Biochemist: The target is a transcriptional repressor from a Myxococcales bacterium, and the binder is a nanobody. Both are numbered sequentially along the chains shown here.
Target sequence: MAKRSTRQKRAIEQVLHHARGPLSARQIQAKASELCGSLSLATVYRIVATGAEAGDLVTVHLEDNVTRYEDKNRKHHHHFLCEDCEEVIDIQLPCETLAHRLPEGYAVTRHEITLYGRCAECA
Starting binder sequence: QVQLQESGGGLVAAGGSLRLSCAASGNTDIIGQMGWYRQAPGKERELVASIFRSGRAAYADSVKGRFTISRDNAKNTVYLAMASLKPEDTAVYYCAAQDFGGRPSRYLLLDKVSYWGQGTQVTVSS

Computed backbone of the complex, before any changes:
């Protein structure tokens, strides 16, 4: 009913708010079901699609062709993808030196950096 | 949901080889790490080997150098090639899998297993 749908939406929002990086629908399902109980993948897709359409969530696409979602208010520049567990975490890199490596007169308007490797849990 | 089906068990002489297979069916997209456990009579179920979707494997010390785990992600199948078999390898071998809901770890730990197969008997005669 309406209260169960609200619990499911709240659980998904909480999972995304506390995540270390963008999550796939399957990761959201698994983590949110620990908070709200039974949660189908179809319900997760519906809720995250609605949130993305509303501008509350941002989609993230990396080279593995898995759509991931994050809270619009997350502050991050870059990502690390664990090749074993497929988790993505937000990382902070010193980006201010990038312009120093360009020819004179070139200006950076945006950049995107993703690192690939093994997280501490899978090492 | 997810069903795991083992095959390839049987009776083999010491020093021999066997190859176990485990095919996953159902909602296989949620499967992360897979592996093999075994349980000998009167003993607790123990990890034999596990493997990430990436193909990176981990082994119990007792089987290193003799057993090789591999997986075919397109077929949703995991294999255990067993060589130089010893009588102490006699056990029921269980296929195991973790879904993405579990916390990741280097090994597929017992309390992280989401799905089990029914088991296949391996008997190594002296």
């Amino acid at each position: 009913m309406a209260k169960r749908s609200t619990r499911q939406k709240r659980a998904i929002e909480q999972v995304l708010h506390h995540a270390r990086g963008p999550l796939s629908a399957r990761q959201i399902q698994a983590k949110a079901s620990e908070l709200c109980g039974s949660l189908s993948l179809a319900t997760v897709y519906r809720i995250v699609a609605t949130g993305a359409e509303a501008g509350d969530l941002v989609t993230v696409h990396l080279e593995d062709n898995v759509t991931r979602y994050e809270d619009k208010n997350r502050k991050h520049h870059h990502h690390f993808l664990c090749e074993d567990c497929e988790e993505v975490i937000d990382i902070q890199l010193p980006c201010e030196t990038l312009a120093h490596r360009l020819p004179e007169g070139y200006a950076v308007t945006r950049h995107e950096i993703t690192l690939y490797g093994r997280c501490a849990e899978c090492a | 949901q997810v069903q795991l089906q083992e095959s390839g068990g049987g009776l083999v002489a010491a020093g021999g080889s066997l190859r176990l297979s485990c095919a996953a069916s159902g909602n296989t997209d949620i499967i992360g790490q897979m592996g093999w456990y075994r349980q000998a009579p009167g003993k607790e179920r123990e990890l034999v080997a596990s493997i990430f979707r990436s193909g990176r494997a981990a082994y119990a010390d007792s089987v290193k150098g003799r057993f090789t785990i591999s997986r075919d992600n397109a077929k949703n199948t995991v294999y255990l090639a067993m060589a130089s078999l010893k009588p102490e390898d006699t056990a029921v071998y269980y296929c195991a899998a973790q879904d993405f809901g579990g916390r990741p770890s280097r090994y597929l730990l017992l309390d992280k297993v989401s799905y089990w197969g029914q088991g296949t008997q391996v008997t190594v005669s002296s």

Structural biologist: Every structure and every binding effect we discuss is a computer prediction, not a laboratory measurement.

Biochemist: Start with R53K. Arg53 lies in the binder's CDR2 and forms a salt bridge with the target's Glu86. Is it true, as my colleague thinks, that the R53K variant binds the target more poorly than the current lead, which for now is the starting design?

Structural biologist: Yes, your colleague is right: predicted binding is weaker, and the starting design stays the lead. The model finds no reliable placement for Lys53, so its contacts can't be read. Lysine keeps the positive charge, so charge alone doesn't explain the loss. Arginine's larger charged group may simply suit Glu86 better.

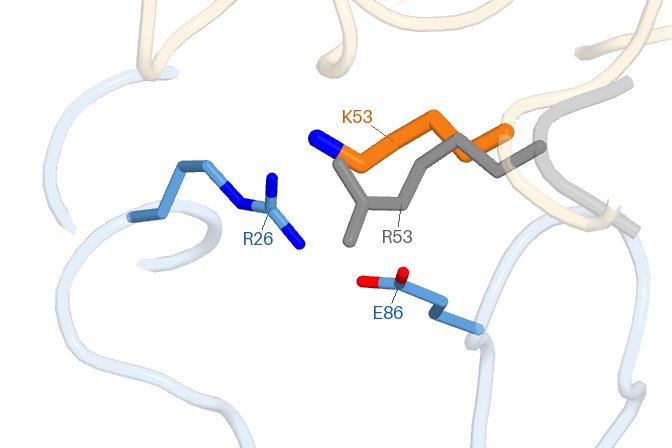
Close-up of R53K, with the old side chain in gray, the new one in orange and the target's Arg26 and Glu86 in blue. Dashes in these pictures mark polar contacts in a single prediction; the description keeps to bonds found in a majority of the models.

Biochemist: Next, a variant with two mutations, T28V in CDR1 and G101A in CDR3. Thr28 has no steady contact with the target, while Gly101 only grazes the target's Ala30 and Glu34. True or false: T28V plus G101A makes the binder a weaker binder?

Structural biologist: False; it is predicted to become a stronger one, and both mutations are carried forward. Ala101 now rests against the target's Ala30, Lys31 and Glu34, while Val28 still touches nothing steadily. Nearby in CDR1, Asn27 gains a hydrogen bond to the target's Gln29, and Asp29 and Ile30 gain packing contacts. The added methyl group at 101 plausibly helps, but the two mutations were not separated.

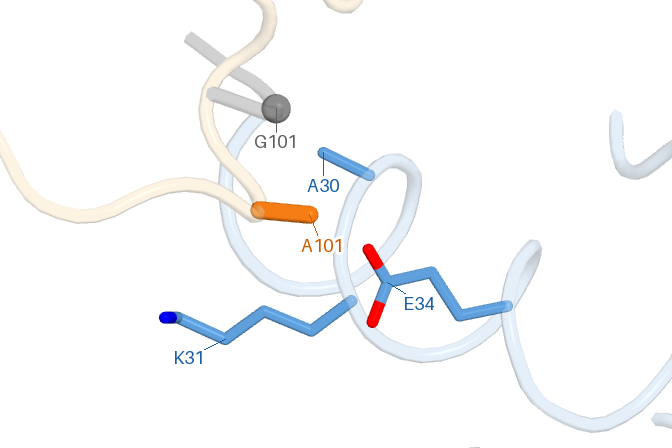
Close-up of G101A, with the target's Ala30, Lys31 and Glu34.

Biochemist: Now A101G together with R103P, both in CDR3. Ala101 has the contacts you just described, and Arg103 sits near the target's Arg20, a like charge. Summarise the predicted binding consequence.

Structural biologist: Strongly reduced binding, so Ala101 and Arg103 stay. No trustworthy pose emerges for either new residue. Losing the alanine's small contact surface may contribute, but proline also changes the loop's backbone freedom, and this pair can't tell us which matters more.

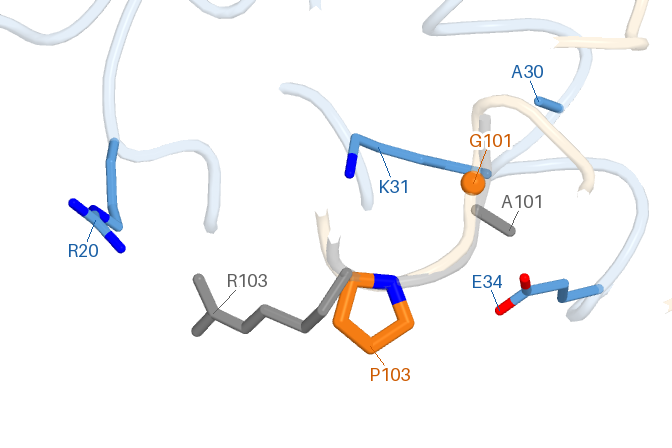
Close-up of A101G and R103P, with the target's Arg20, Ala30, Lys31 and Glu34.

Biochemist: I would like to know how the Q98K variant compares with the current lead in its affinity for the target. Gln98 is at the start of CDR3 and makes no steady contact.

Structural biologist: It matches the lead closely in the predictions, and the lead is left unchanged. Lys98 also makes no steady contact. Around it, Pro104 shifts its packing from the target's Cys122 to Glu121, and Arg103 is no longer close to Arg20. A side chain that doesn't meet the target would be expected to have little direct effect.

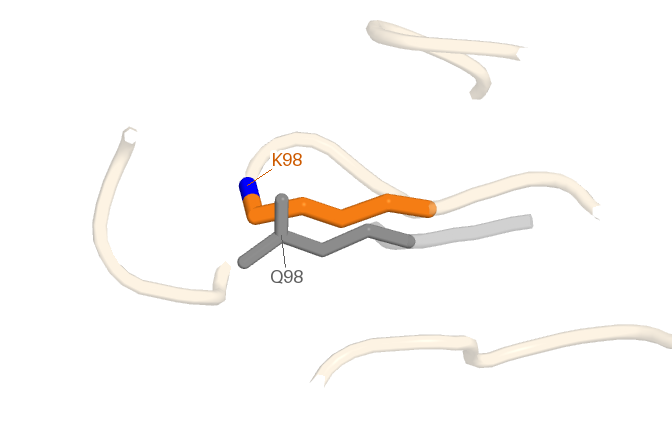
Close-up of Q98K, where no target residue is close enough to be drawn.

Biochemist: The next variant has three mutations: F52Y in CDR2, with A101G and R106K in CDR3. Phe52 packs against the target's Asp84 and Cys122. Ala101 touches Ala30, Lys31 and Glu34. Arg106 pairs backbone to backbone with Glu121 and packs on Cys122. Can this combination be regarded as beneficial for engagement?

Structural biologist: No, it is predicted to be highly detrimental, and none of the three is kept. The new residues have no dependable pose. A101G has now appeared in two poor combinations, which makes it suspect, though never on its own. The shares of F52Y and R106K remain unknown.

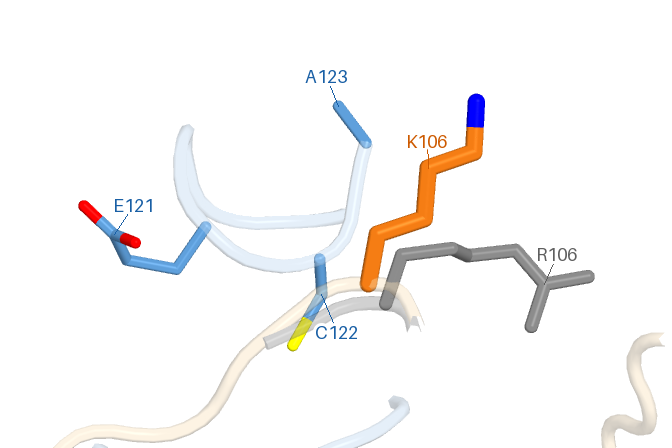
Close-up of R106K, with the target's Glu121, Cys122 and Ala123.

Biochemist: Take S54N, in CDR2. Ser54 hydrogen-bonds to the target's Asp84. Assess whether the mutation damages binding.

Structural biologist: It doesn't; predicted binding improves, and Asn54 joins the lead. Asn54 keeps the hydrogen bond to Asp84 and adds one to the backbone of Glu83. Its longer polar side chain probably makes the second bond possible. Arg56 gives up some packing on Asp84, evidently at an acceptable cost.

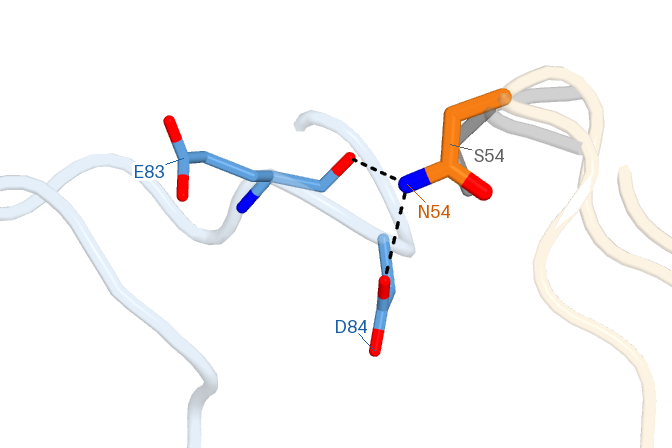
Close-up of S54N, with the target's Glu83 and Asp84.

Biochemist: D99S is in CDR3, where Asp99 sits close to the target's Glu34. Is it true, as my colleague thinks, that this variant binds more poorly than the current lead?

Structural biologist: No, it is predicted to bind more strongly, and Ser99 is carried forward. Serine makes only a glancing contact with the target's Ala30. The likely benefit is what has gone: two negative charges no longer face each other.

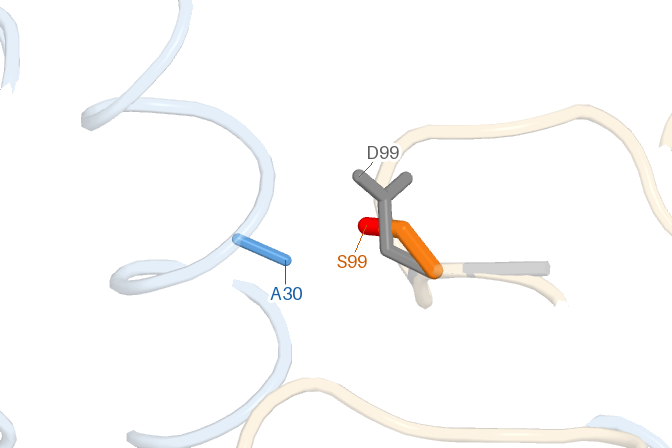
Close-up of D99S, with the target's Ala30.

Biochemist: Now three mutations together: G32A in CDR1, and Q98K and K112R in CDR3. None of the original residues has a steady contact with the target. True or false: this variant is a weaker binder?

Structural biologist: False; it is predicted to be stronger, and all three are carried forward. None of the new residues touches the target steadily either, and Pro104 even loses its packing on Cys122. The contacts therefore don't explain the gain. Q98K alone changed little in an earlier lead, but that doesn't settle how the credit is shared here.

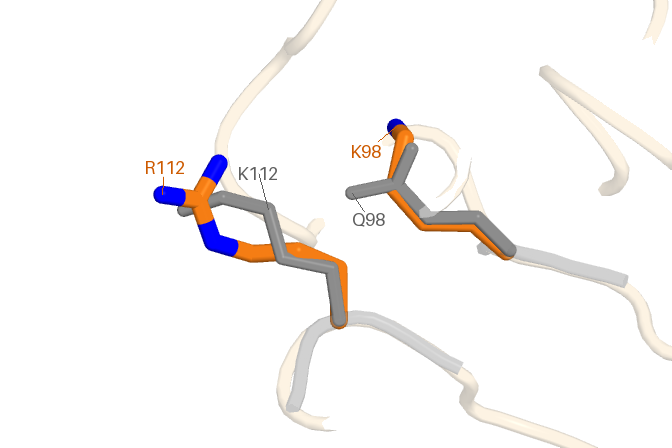
Close-up of K112R and Q98K, where no target residue is close enough to be drawn.

Biochemist: P104R is next, in CDR3. Pro104 packs on the target's Cys85 and Glu121. Summarise the predicted binding consequence.

Structural biologist: Reduced binding, so Pro104 stays. Arg104 looks busy: it forms a salt bridge with the target's Glu87 and packs on Cys85, Glu87, Cys119 and Glu121. But it also comes near Arg20, a like charge, and the neighbouring Arg103 loses its salt bridge with Glu121. The new contacts seem not to repay those costs.

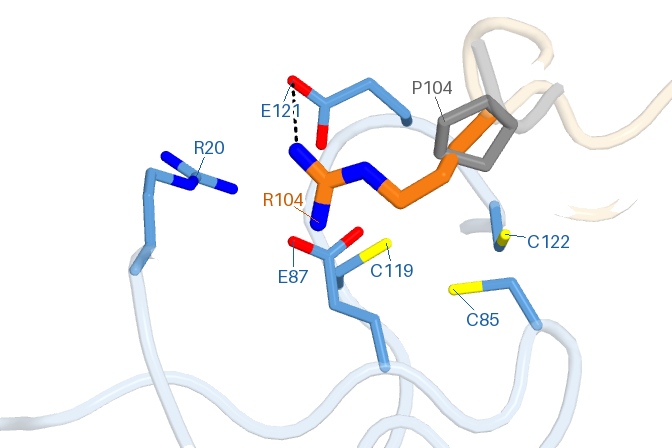
Close-up of P104R, with the target's Arg20, Cys85, Glu87, Cys119, Glu121 and Cys122.

Biochemist: How does the S105E variant compare with the current lead in its affinity for the target? Ser105, also in CDR3, lightly touches the target's Glu121 and Cys122.

Structural biologist: It falls short of the lead in the predictions, and Ser105 is retained. Glu105 has the same light contacts, but Arg103 loses its salt bridge with Glu121 and Pro104 its packing there. Phe52 gains contact with Cys85. A likely reason for the loss is the added negative charge beside the acidic Glu121.

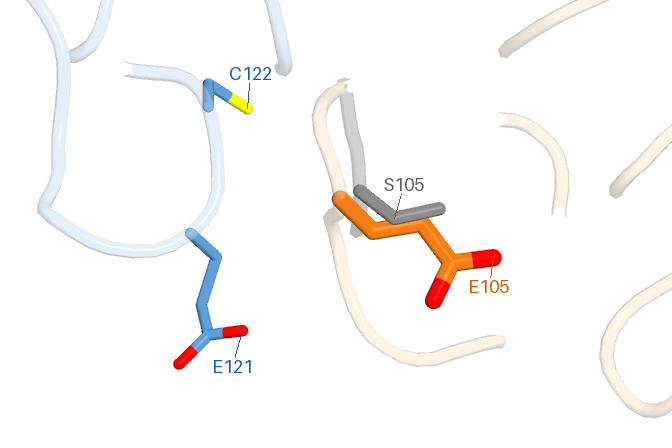
Close-up of S105E, with the target's Glu121 and Cys122.

Biochemist: Consider I30T in CDR1 with F100M in CDR3. Ile30 packs on the target's Gln29 and Ala30; Phe100 packs on Arg26, Gln27 and Glu86. Can the pair be regarded as beneficial?

Structural biologist: No, it is predicted to be highly detrimental, and the lead keeps Ile30 and Phe100. Thr30 still touches Gln29 and Ala30. Met100 keeps Arg26 and Gln27 but loses Glu86, and the hydrogen bond from Asp29's backbone to Arg26 disappears. Less greasy surface at 30 and a lost aromatic ring at 100 could both matter; the pair doesn't separate them.

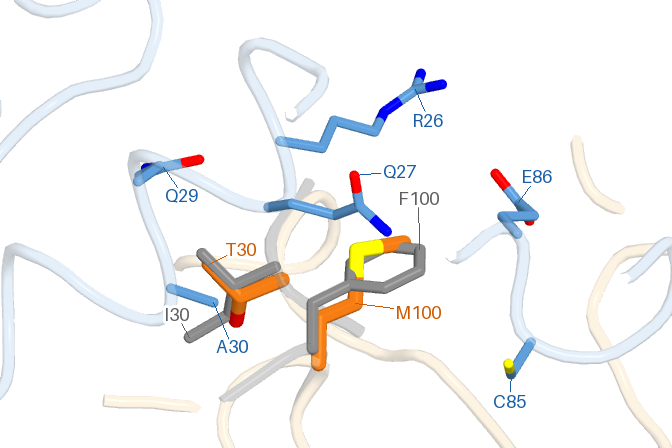
Close-up of F100M and I30T, with the target's Arg26, Gln27, Gln29, Ala30, Cys85 and Glu86.

Biochemist: Three mutations again: F52W and R56G in CDR2, and F100L in CDR3. Phe52 packs on the target's Asp84 and Cys122, and Phe100 on Arg26, Gln27 and Glu86. Arg56 forms a salt bridge with Asp84, hydrogen-bonds to the backbone of Cys122 and packs on Arg118, despite the like charge. Does this damage binding?

Structural biologist: It does; predicted binding suffers badly, and all three are dropped. Trp52 only grazes Asp84, Gly56 has no steady contact, and Leu100 loses Glu86. Arg53 also loses its contacts with Arg26 and Glu86. New salt bridges from Arg106 to Asp84 and from Arg112 to Glu121 don't rescue the variant. Glycine has no side chain to replace Arg56's interactions, a plausible part of the loss, but no single mutation can be blamed.

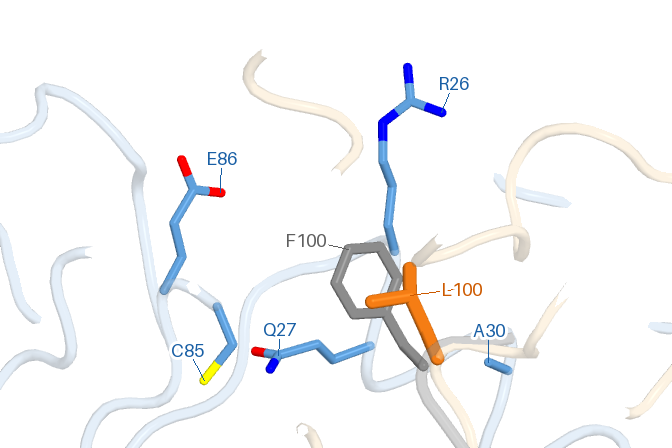
Close-up of F100L, with the target's Arg26, Gln27, Ala30, Cys85 and Glu86.

Biochemist: Now R56W in CDR2, with F100S and S105N in CDR3. Arg56 and Phe100 have the contacts I just gave, and Ser105 lightly touches Glu121 and Cys122. Is it true, as my colleague thinks, that this variant binds more poorly than the current lead?

Structural biologist: Yes, your colleague is right, and the predicted drop is large. The lead is unchanged. None of the three new residues has a pose worth interpreting. Tryptophan lacks arginine's charge and serine lacks phenylalanine's bulk, so either could hurt, but the combination hides their separate effects.

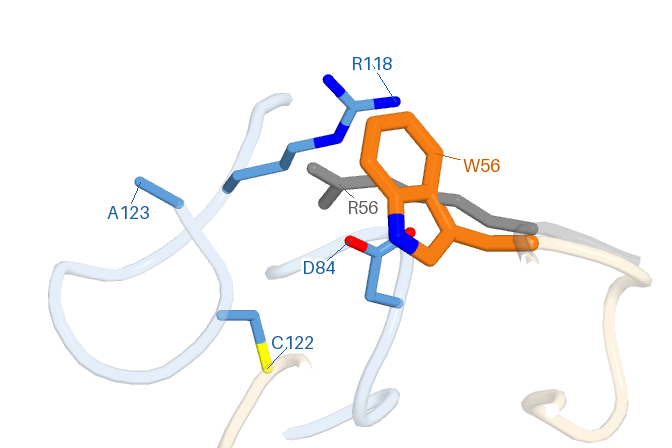
Close-up of R56W, with the variant laid onto the earlier design's pose and the target's Asp84, Arg118, Cys122 and Ala123.

Biochemist: R56F changes that CDR2 position alone, replacing the arginine that bridges to Asp84 and bonds to the backbone of Cys122. True or false: it makes the binder a weaker binder?

Structural biologist: True; it is predicted to become much weaker, and Arg56 stays. Phe56 packs on Asp84 but can't form the salt bridge. Phe52 moves its packing from Cys122 to Cys85, and Asp29 loses its backbone hydrogen bond to Arg26 and its packing there. The missing positive charge is the likeliest cause.

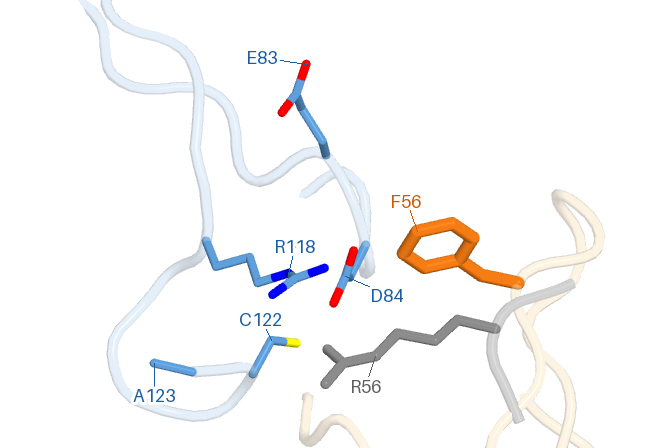
Close-up of R56F, with the target's Glu83, Asp84, Arg118, Cys122 and Ala123.

Biochemist: And R56Y, which swaps the same arginine for an aromatic residue with a hydroxyl group? Summarise the predicted binding consequence.

Structural biologist: Much reduced binding, so arginine is kept again. Tyr56 packs on Asp84 without a salt bridge. Asn54 gains a hydrogen bond to Asp84's backbone and packing on Glu86, yet Arg53 loses its salt bridge with Glu86. The hydroxyl evidently doesn't stand in for arginine's charge.

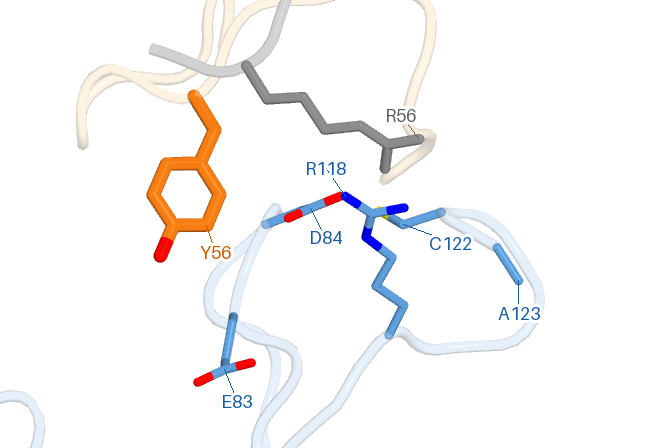
Close-up of R56Y, with the target's Glu83, Asp84, Arg118, Cys122 and Ala123.

Biochemist: How does the F52I variant compare with the current lead in its affinity for the target? Phe52, in CDR2, packs on the target's Asp84 and Cys122.

Structural biologist: It falls far short in the predictions, and Phe52 stays. Ile52 only brushes Asp84 and Cys85, and Arg53 again loses its salt bridge with Glu86. Asn54 gains a hydrogen bond to Glu86, and Arg112 a salt bridge with Glu121, without making up the deficit. Isoleucine is greasy too, so the aromatic ring itself probably matters.

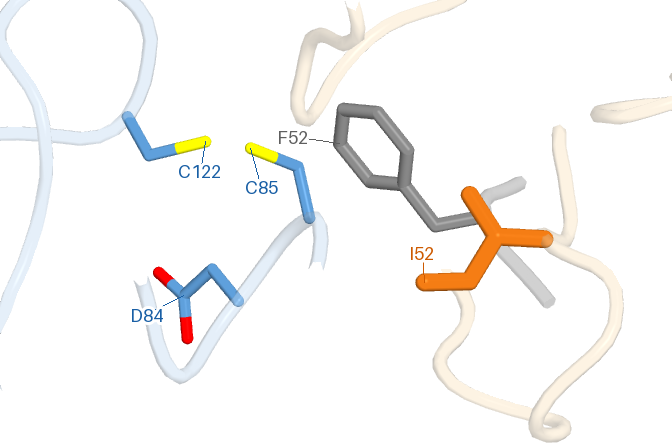
Close-up of F52I, with the target's Asp84, Cys85 and Cys122.

Biochemist: Which design is the overall best, then?

Structural biologist: The lead that took in G32A, Q98K and K112R. It also carries T28V, G101A, S54N and D99S, and is predicted to bind far better than the starting design.
Final binder sequence: QVQLQESGGGLVAAGGSLRLSCAASGNVDIIAQMGWYRQAPGKERELVASIFRNGRAAYADSVKGRFTISRDNAKNTVYLAMASLKPEDTAVYYCAAKSFAGRPSRYLLLDRVSYWGQGTQVTVSS

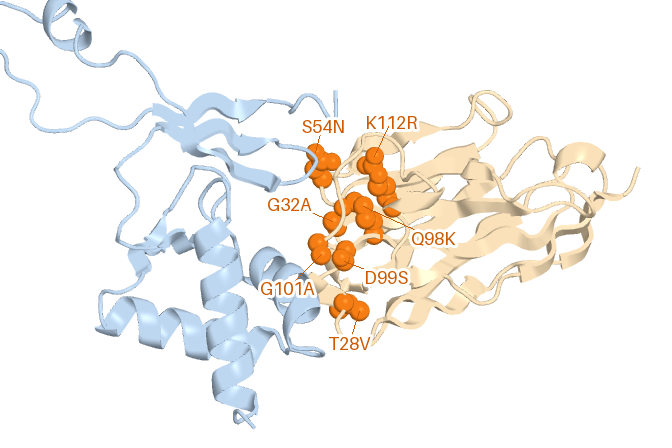
The whole final complex, with the target in pale blue, the binder in pale orange and the side chains that differ from the start as orange spheres.

Biochemist: What does this target want from a binder?

Structural biologist: The predictions favor a CDR2 that reads the target's acidic stretch, Glu83 to Glu86. Position 56 needs arginine: phenylalanine and tyrosine each fail alone, and glycine and tryptophan fail in combinations. Position 53 also favors arginine, since even lysine is worse. Position 54 favors asparagine, which reaches both Glu83 and Asp84. Position 52 favors phenylalanine over isoleucine; tyrosine and tryptophan appear only in poor combinations.

Biochemist: And the other two loops?

Structural biologist: In CDR1, Asp29 forms a salt bridge with the target's Arg26, though it was never varied, and Ile30 packs on Gln29 and Ala30. In CDR3, a bulky aromatic at 100 looks favorable, as methionine, leucine and serine all appear in much weaker variants, but always with other mutations. Alanine at 101 looks better than glycine, with the same caution. Proline at 104 and small, uncharged serine at 105 are favored over the charged replacements tried, and they leave Arg103 free to pair with Glu121.

Biochemist: What should a designer avoid?

Structural biologist: Negative charge facing Glu34 or Glu121, and any trade of Arg56's charge for greasy surface. Nor should contacts simply be counted: P104R gains a salt bridge and is still predicted to be worse. Finally, positions 32, 98 and 112 show that changes away from the target can accompany a predicted gain that the contacts don't explain.